The target is a sulfurtransferase from Oceanospirillaceae.

Target sequence: MTSIKTIQCEDVPALLAQHDTLILDCRDLGDYRNGHMDGAMHSHDDLVEGLIRRGDKSRTMLIYCYSDHRSEHLTEFFTGFGFGSVYNLAGGYNRWQQQGQESGHG

Starting nanobody, numbered sequentially along its chain: EVQLVESGGGLVQAGGSLRLSCAASGFTVSSYTMGWYRQAPGKQRVVVASIFSTGTTLIANSVKGRFTISRDNAKNTVYLQMNSLKPEDTAVYYCARGGFTGGGDEWSWGQGTQVTVSS

Predicted structure:
Amino acid sequence: MTSIKTIQCEDVPALLAQHDTLILDCRDLGDYRNGHMDGAMHSHDDLVEGLIRRGDKSRTMLIYCYSDHRSEHLTEFFTGFGFGSVYNLAGGYNRWQQQGQESGHG
Amino acid sequence: EVQLVESGGGLVQAGGSLRLSCAASGFTVSSYTMGWYRQAPGKQRVVVASIFSTGTTLIANSVKGRFTISRDNAKNTVYLQMNSLKPEDTAVYYCARGGFTGGGDEWSWGQGTQVTVSS
Repeated sequence: MTSIKTIQCEDVPALLAQHDTLILDCRDLGDYRNGHMDGAMHSHDDLVEGLIRRGDKSRTMLIYCYSDHRSEHLTEFFTGFGFGSVYNLAGGYNRWQQQGQESGHG
Repeated sequence: EVQLVESGGGLVQAGGSLRLSCAASGFTVSSYTMGWYRQAPGKQRVVVASIFSTGTTLIANSVKGRFTISRDNAKNTVYLQMNSLKPEDTAVYYCARGGFTGGGDEWSWGQGTQVTVSS
């Protein structure tokens, strides 16, 4: 039984349309500032701590990094602290960009 | 080189206590978020406790009131105090350093220490 939920880029619009989704970008801050998915917040320590301590754990979360590995760990972390709907973006931001989508480009 | 070495596991009767230690080298534990995870046979690894660089601690609901995480910065060591142990706490316990950003810091894991709680 796996608890890591993975979502494909093509399914992201439906996820976002259905719920008030938290989007976390766990790439380097500089890369985040150069471009990120619309509405994504950078997963720095203060944000993560605040979400665990005071966040609405019924919200859906979408987590991505450059690829899968770090975002899988964060998915595991948030799930372990009670978030019920945490999704890892398959292929991370790298694949998201290949779909022709550049969110947060300034 | 980042290394995490867990110790303190063993066999204990239900109701007993154990203190796990995670000795870290290659980085300063107080500068990172550290955590204890456990994995029972055939089950998914799950976080049980975390301590942030600020010193704030988080404890998973399944062990709240029984487990406590702490650190000793002078020894560069993180601890998990486990009280009122139950057979369902039987697992391999892992110490981890977790970065929440992709900035070159990778998640690092120890080799694990076995905790077995007999009824």

Every structure and effect on binding described here is computed rather than measured.

## Variant 1: positions 52 and 102

The binder receives tyrosine in place of Phe52, which in CDR2 rests against target Val48 and Glu49, and glutamate in place of Gly102, which in CDR3 forms a backbone hydrogen bond with target Cys26. Together they are predicted to disfavor binding strongly. No reliable complex emerges, so neither substitution can be singled out.

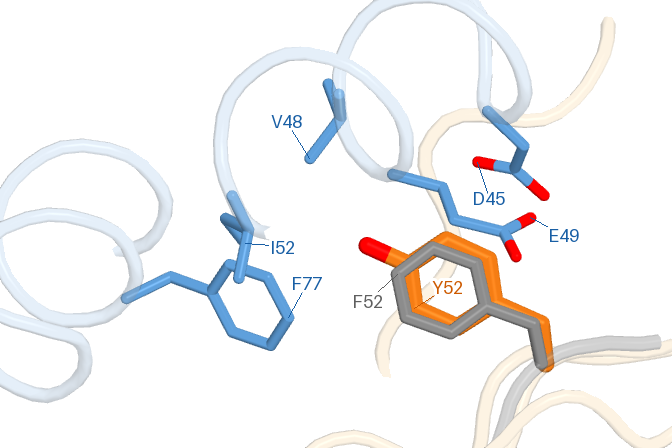
Tyrosine (orange) in place of Phe52 (gray), with target Val48, Glu49 and Phe77 (blue). In every panel, a dashed line is a polar contact in that particular model; the text goes by what most predictions agree on, which may be fewer bonds.

## Variant 2: position 103

Proline stands in place of Gly103, whose CDR3 backbone hydrogen-bonds to target Asp28. This variant is predicted to bind about as well as the template, the best design so far. The ring lies against Asp28, perhaps offsetting the lost bond, and the starting design remains the template.

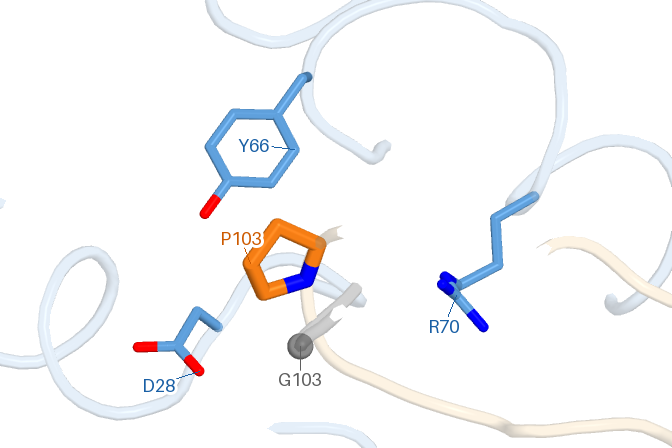
Proline in place of Gly103, with target Asp28, Tyr66 and Arg70.

## Variant 3: position 101

CDR3 takes serine in place of Thr101, which touches target His42 and hydrogen-bonds through its backbone to target Arg70. The substitution is expected to improve binding, and it enters the template. Serine contacts target Cys26 as well as His42, while the Arg70 bond passes to binder Gly102. Removing a methyl group may let the loop settle closer.

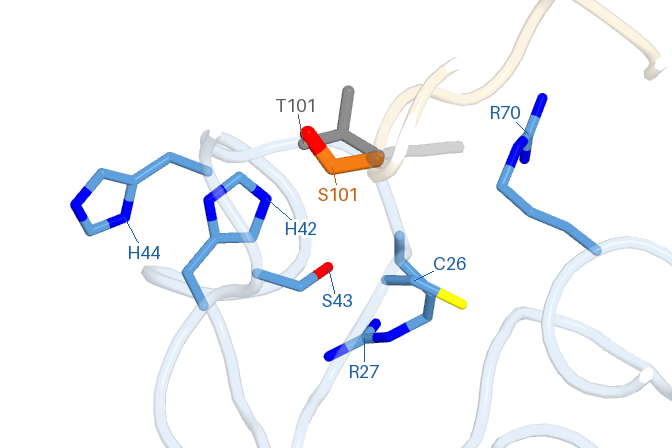
Serine in place of Thr101, with target Cys26, His42 and Arg70.

## Variant 4: positions 101 and 102

Threonine returns in place of Ser101, beside target Cys26 and His42, with arginine in place of Gly102, whose backbone bonds to target Cys26 and Arg70. Compared with the template, the pair produces looser predicted binding. Threonine meets target His42 and His44, while arginine loses both bonds and only grazes the surface, suggesting a poor fit for its long, charged side chain.

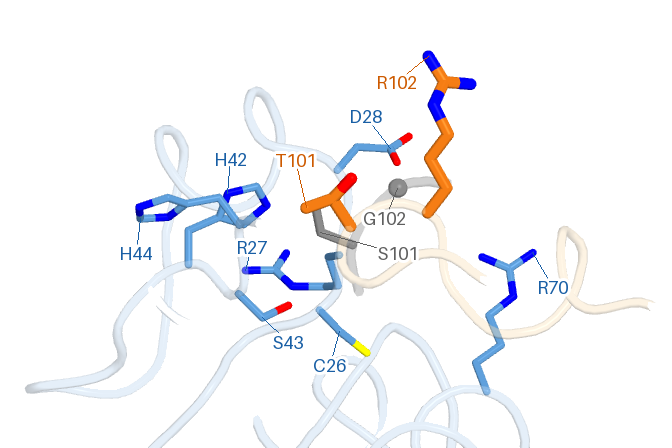
Threonine and arginine in place of Ser101 and Gly102, with target Cys26, His42 and Arg70.

## Variant 5: position 100

Arginine stands in place of Phe100, a CDR3 residue that nestles among target Asp45, Val48, Leu74 and Phe77 and bonds through its backbone to target Ser43. By prediction, this likely diminishes binding. Arginine finds no stable partner, and binder Ser101 and Gly102 lose target Cys26. A charge probably suits this largely nonpolar pocket poorly.

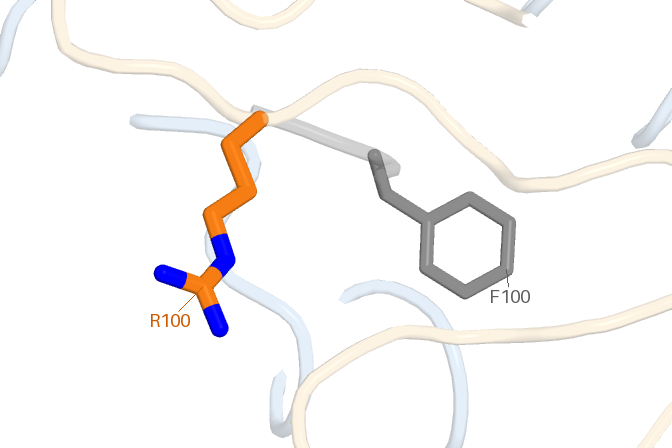
Arginine in place of Phe100, with the old binder laid onto the new pose.

## Variant 6: position 107

CDR3 takes proline in place of Trp107, which lies against target His73 and Leu74. The substitution is predicted to disfavor binding. Proline keeps only His73, and binder Ser101 loses its packing, despite new hydrogen bonds elsewhere. The small ring probably cannot cover the surface that the indole does.

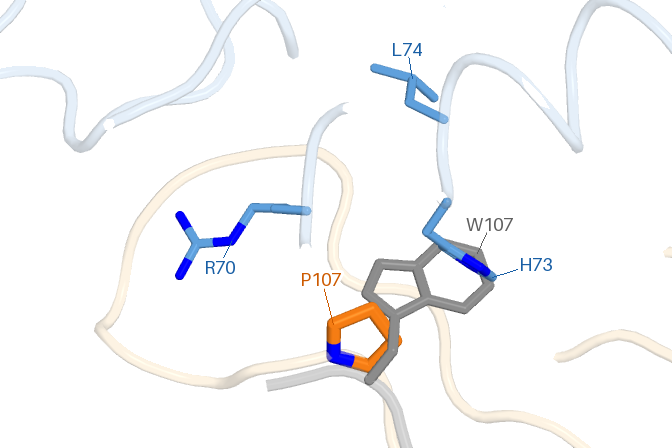
Proline in place of Trp107, with target Arg70, His73 and Leu74.

## Variant 7: position 59

CDR2 carries tryptophan in place of Ile59, which only brushes target Phe81. This variant is predicted to be a weaker binder than the template. Tryptophan makes the same marginal contact, so the contacts do not explain the loss.

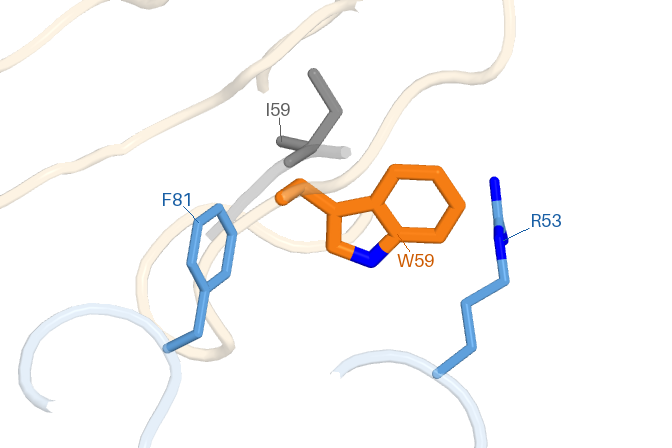
Tryptophan in place of Ile59, with target Arg53 and Phe81.

## Variant 8: position 107

Tyrosine in place of Trp107 changes the aromatic ring that meets target His73 and Leu74. It is expected to weaken binding greatly. Tyrosine reaches target Arg70 and His73 but misses Leu74, and binder Gly102 loses its bond to Arg70. Aromatic character alone seems insufficient here.

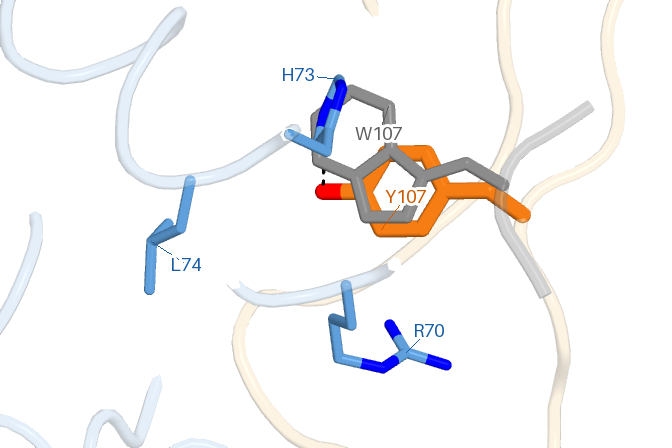
Tyrosine in place of Trp107, with target Arg70, His73 and Leu74.

## Variant 9: positions 57 and 102

Asparagine stands in place of Thr57, whose CDR2 backbone bonds to target Arg53, and tyrosine in place of Gly102, the partner of target Cys26 and Arg70. Relative to the template, they produce looser modelled binding. Asparagine preserves its bond. Tyrosine keeps Cys26 and leans on target Arg27 and Tyr66, but binder Ser101 loses target His42. The loop may be displaced, though the two effects are not separated.

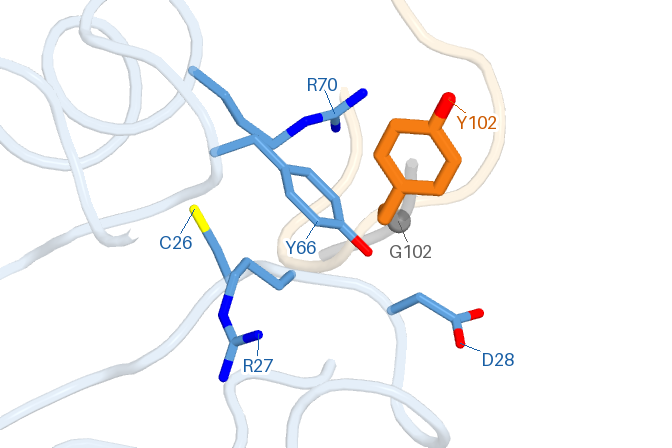
Tyrosine in place of Gly102, with target Cys26, Arg27 and Tyr66.

## Variant 10: position 100

Tyrosine in place of Phe100 adds a hydroxyl to the ring lodged against target Val48, Leu74 and Phe77. The prediction is that this likely diminishes binding. Tyrosine merely skims target Asp45 and Arg70, and binder Gly102 loses both backbone bonds. The pocket may offer the hydroxyl neither room nor a partner.

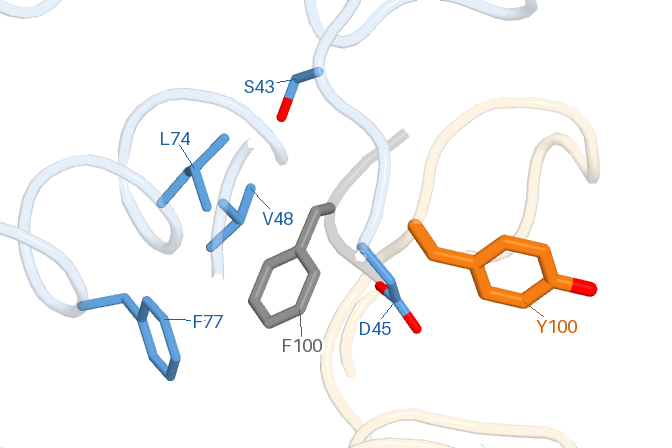
Tyrosine in place of Phe100, with target Val48, Leu74 and Phe77.

## Variant 11: positions 101 and 102

Histidine in place of Ser101 and valine in place of Gly102 enlarge the segment that meets target Cys26, His42 and Arg70. The pair is computed to disfavor binding strongly. Histidine keeps serine's contacts and valine adds packing, including target Arg27 and Tyr66, but its backbone no longer bonds to Arg70, and binder Trp107 leaves target Leu74. The combined bulk may shift the loop.

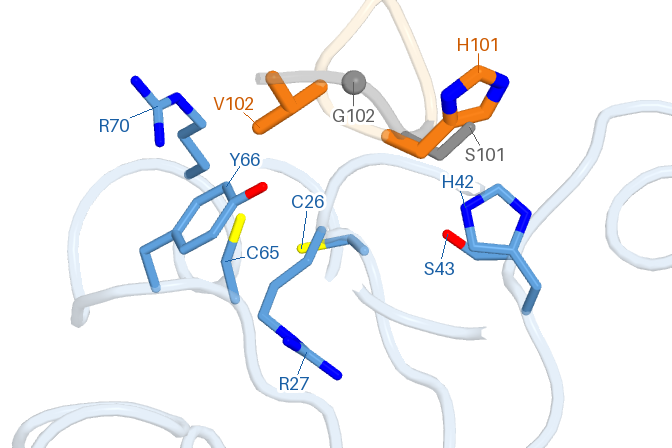
Histidine and valine in place of Ser101 and Gly102, with target Cys26, His42 and Tyr66.

## Variant 12: position 50

CDR2 takes proline in place of Ser50, which touches target Phe77. The variant is a weaker predicted binder than the template. Proline reaches target Phe81 too, but binder Trp107 loses target Leu74. Its constrained backbone may distort the supporting strand.

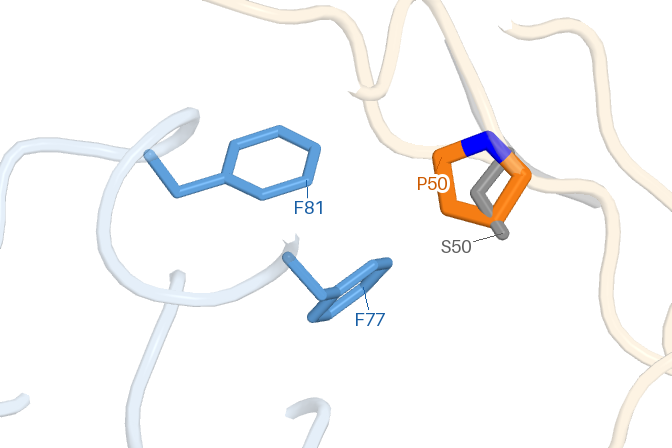
Proline in place of Ser50, with target Phe77 and Phe81.

## Variant 13: position 103

Proline again stands in place of Gly103, the hydrogen-bond partner of target Asp28, now in a template bearing Ser101. Here it is expected to improve binding, and it is carried forward. The ring rests on Asp28, and binder Gly102 gains a bond to that residue's backbone. Since the same substitution is neutral alongside Thr101, proline may stiffen a loop shape that serine makes accessible.

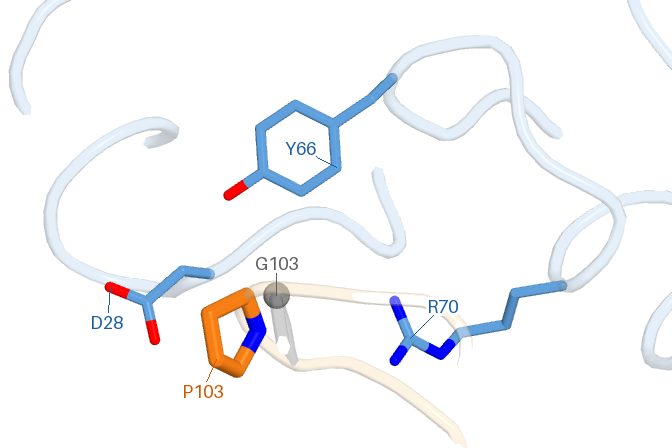
Proline in place of Gly103, with target Asp28, Tyr66 and Arg70.

## Variant 14: position 102

The sole substitution is tyrosine in place of Gly102, whose backbone now bonds to target Cys26, Asp28 and Arg70. Against the template, it produces much looser predicted binding. Tyrosine spreads over target Arg27, Asp28, Cys65, Tyr66 and Arg70, yet keeps only the Cys26 bond. Added packing apparently cannot replace glycine's close backbone fit.

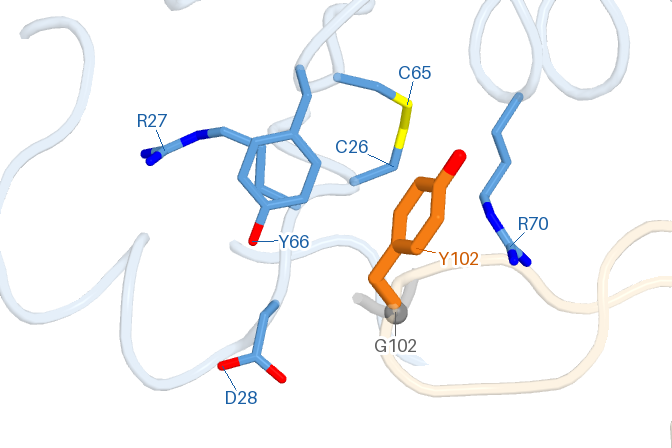
Tyrosine in place of Gly102, with target Cys26, Asp28, Tyr66 and Arg70.

## Variant 15: position 100

Valine in place of Phe100 puts a smaller nonpolar group among target Asp45, Val48, Leu74 and Phe77. As modelled, it likely diminishes binding sharply. Valine retains most contacts and adds target His44, but falls short of Phe77. The pocket probably needs filling as well as hydrophobicity.

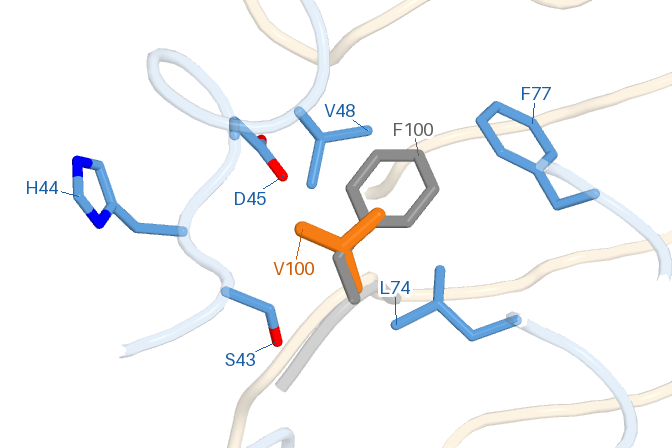
Valine in place of Phe100, with target Val48, Leu74 and Phe77.

## Variant 16: position 107

Leucine stands in place of Trp107, which in this template covers target Arg70, His73 and Leu74. The substitution is predicted to disfavor binding. Only His73 stays in contact, and the salt bridge from binder Arg45 to target Glu76 disappears. All three replacements suggest a need for the broad indole, though the contacts leave unclear why tyrosine costs so much.

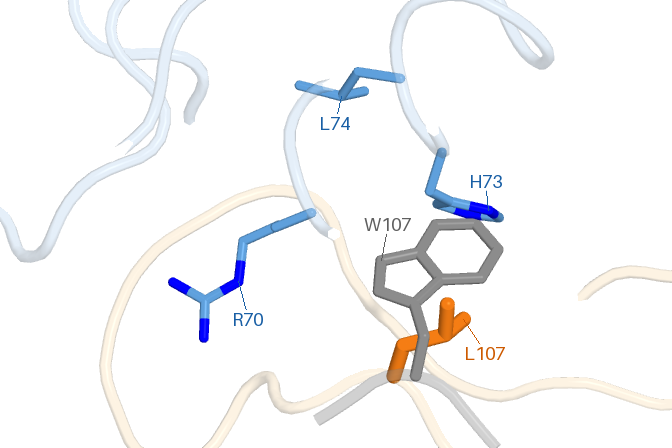
Leucine in place of Trp107, with target Arg70, His73 and Leu74.

## Variant 17: positions 58 and 106

CDR2 takes tyrosine in place of Leu58, which contacts target Ile52, Arg53 and Phe81, and CDR3 takes aspartate in place of Glu106, which hardly reaches target Arg70. This variant is predicted to be a stronger binder than the template and replaces it. Tyrosine keeps leucine's contacts and hydrogen-bonds to target Glu49, while aspartate forms a salt bridge with Arg70, its shorter chain perhaps placing the charge better. Either or both may account for the gain.

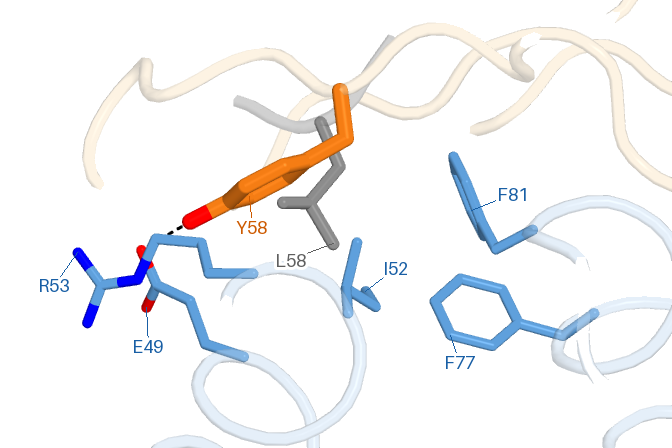
Tyrosine in place of Leu58, with target Glu49, Ile52, Arg53 and Phe81.

## The resulting design

Variant 17 is the best overall, combining Tyr58, Ser101, Pro103 and Asp106. Its interface is confidently modelled, and its predicted binding is far better than that of the starting design.

Final sequence: EVQLVESGGGLVQAGGSLRLSCAASGFTVSSYTMGWYRQAPGKQRVVVASIFSTGTTYIANSVKGRFTISRDNAKNTVYLQMNSLKPEDTAVYYCARGGFSGPGDDWSWGQGTQVTVSS

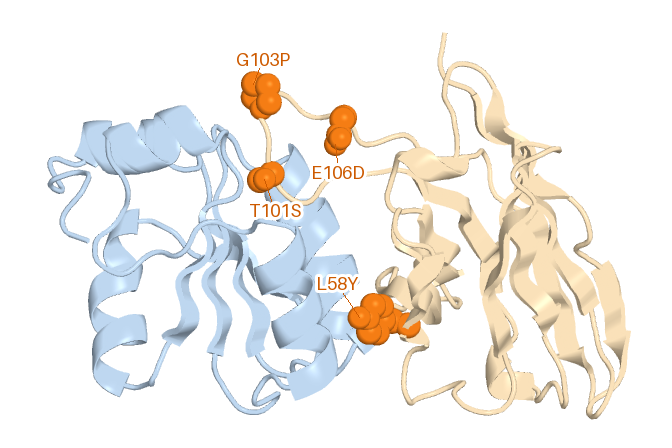
The final complex, with the target pale blue, the binder pale orange and side chains that differ from the start as orange spheres.

## What the target asks of a binder

The predictions favor a CDR3 with phenylalanine at 100, filling the pocket of target Val48, Leu74 and Phe77, and tryptophan at 107 against target His73. Between them they favor a compact Ser101, Gly102 and Pro103, with glycine bonding to the backbone of target Cys26 and Asp28. Tyrosine at 58 and aspartate at 106 are favored as a pair, supplying polar partners for target Glu49 and Arg70. The binder's framework also takes part, though it is never varied: Arg45 pairs with target Glu76, and Val47 covers target Phe77 and Phe81.

The predictions argue against charged, hydroxylated or small residues at binder position 100, a side chain at 102, smaller residues at 107, proline at 50 and tryptophan at 59. Extra contact is a poor bargain here when it costs the loop its backbone hydrogen bonds.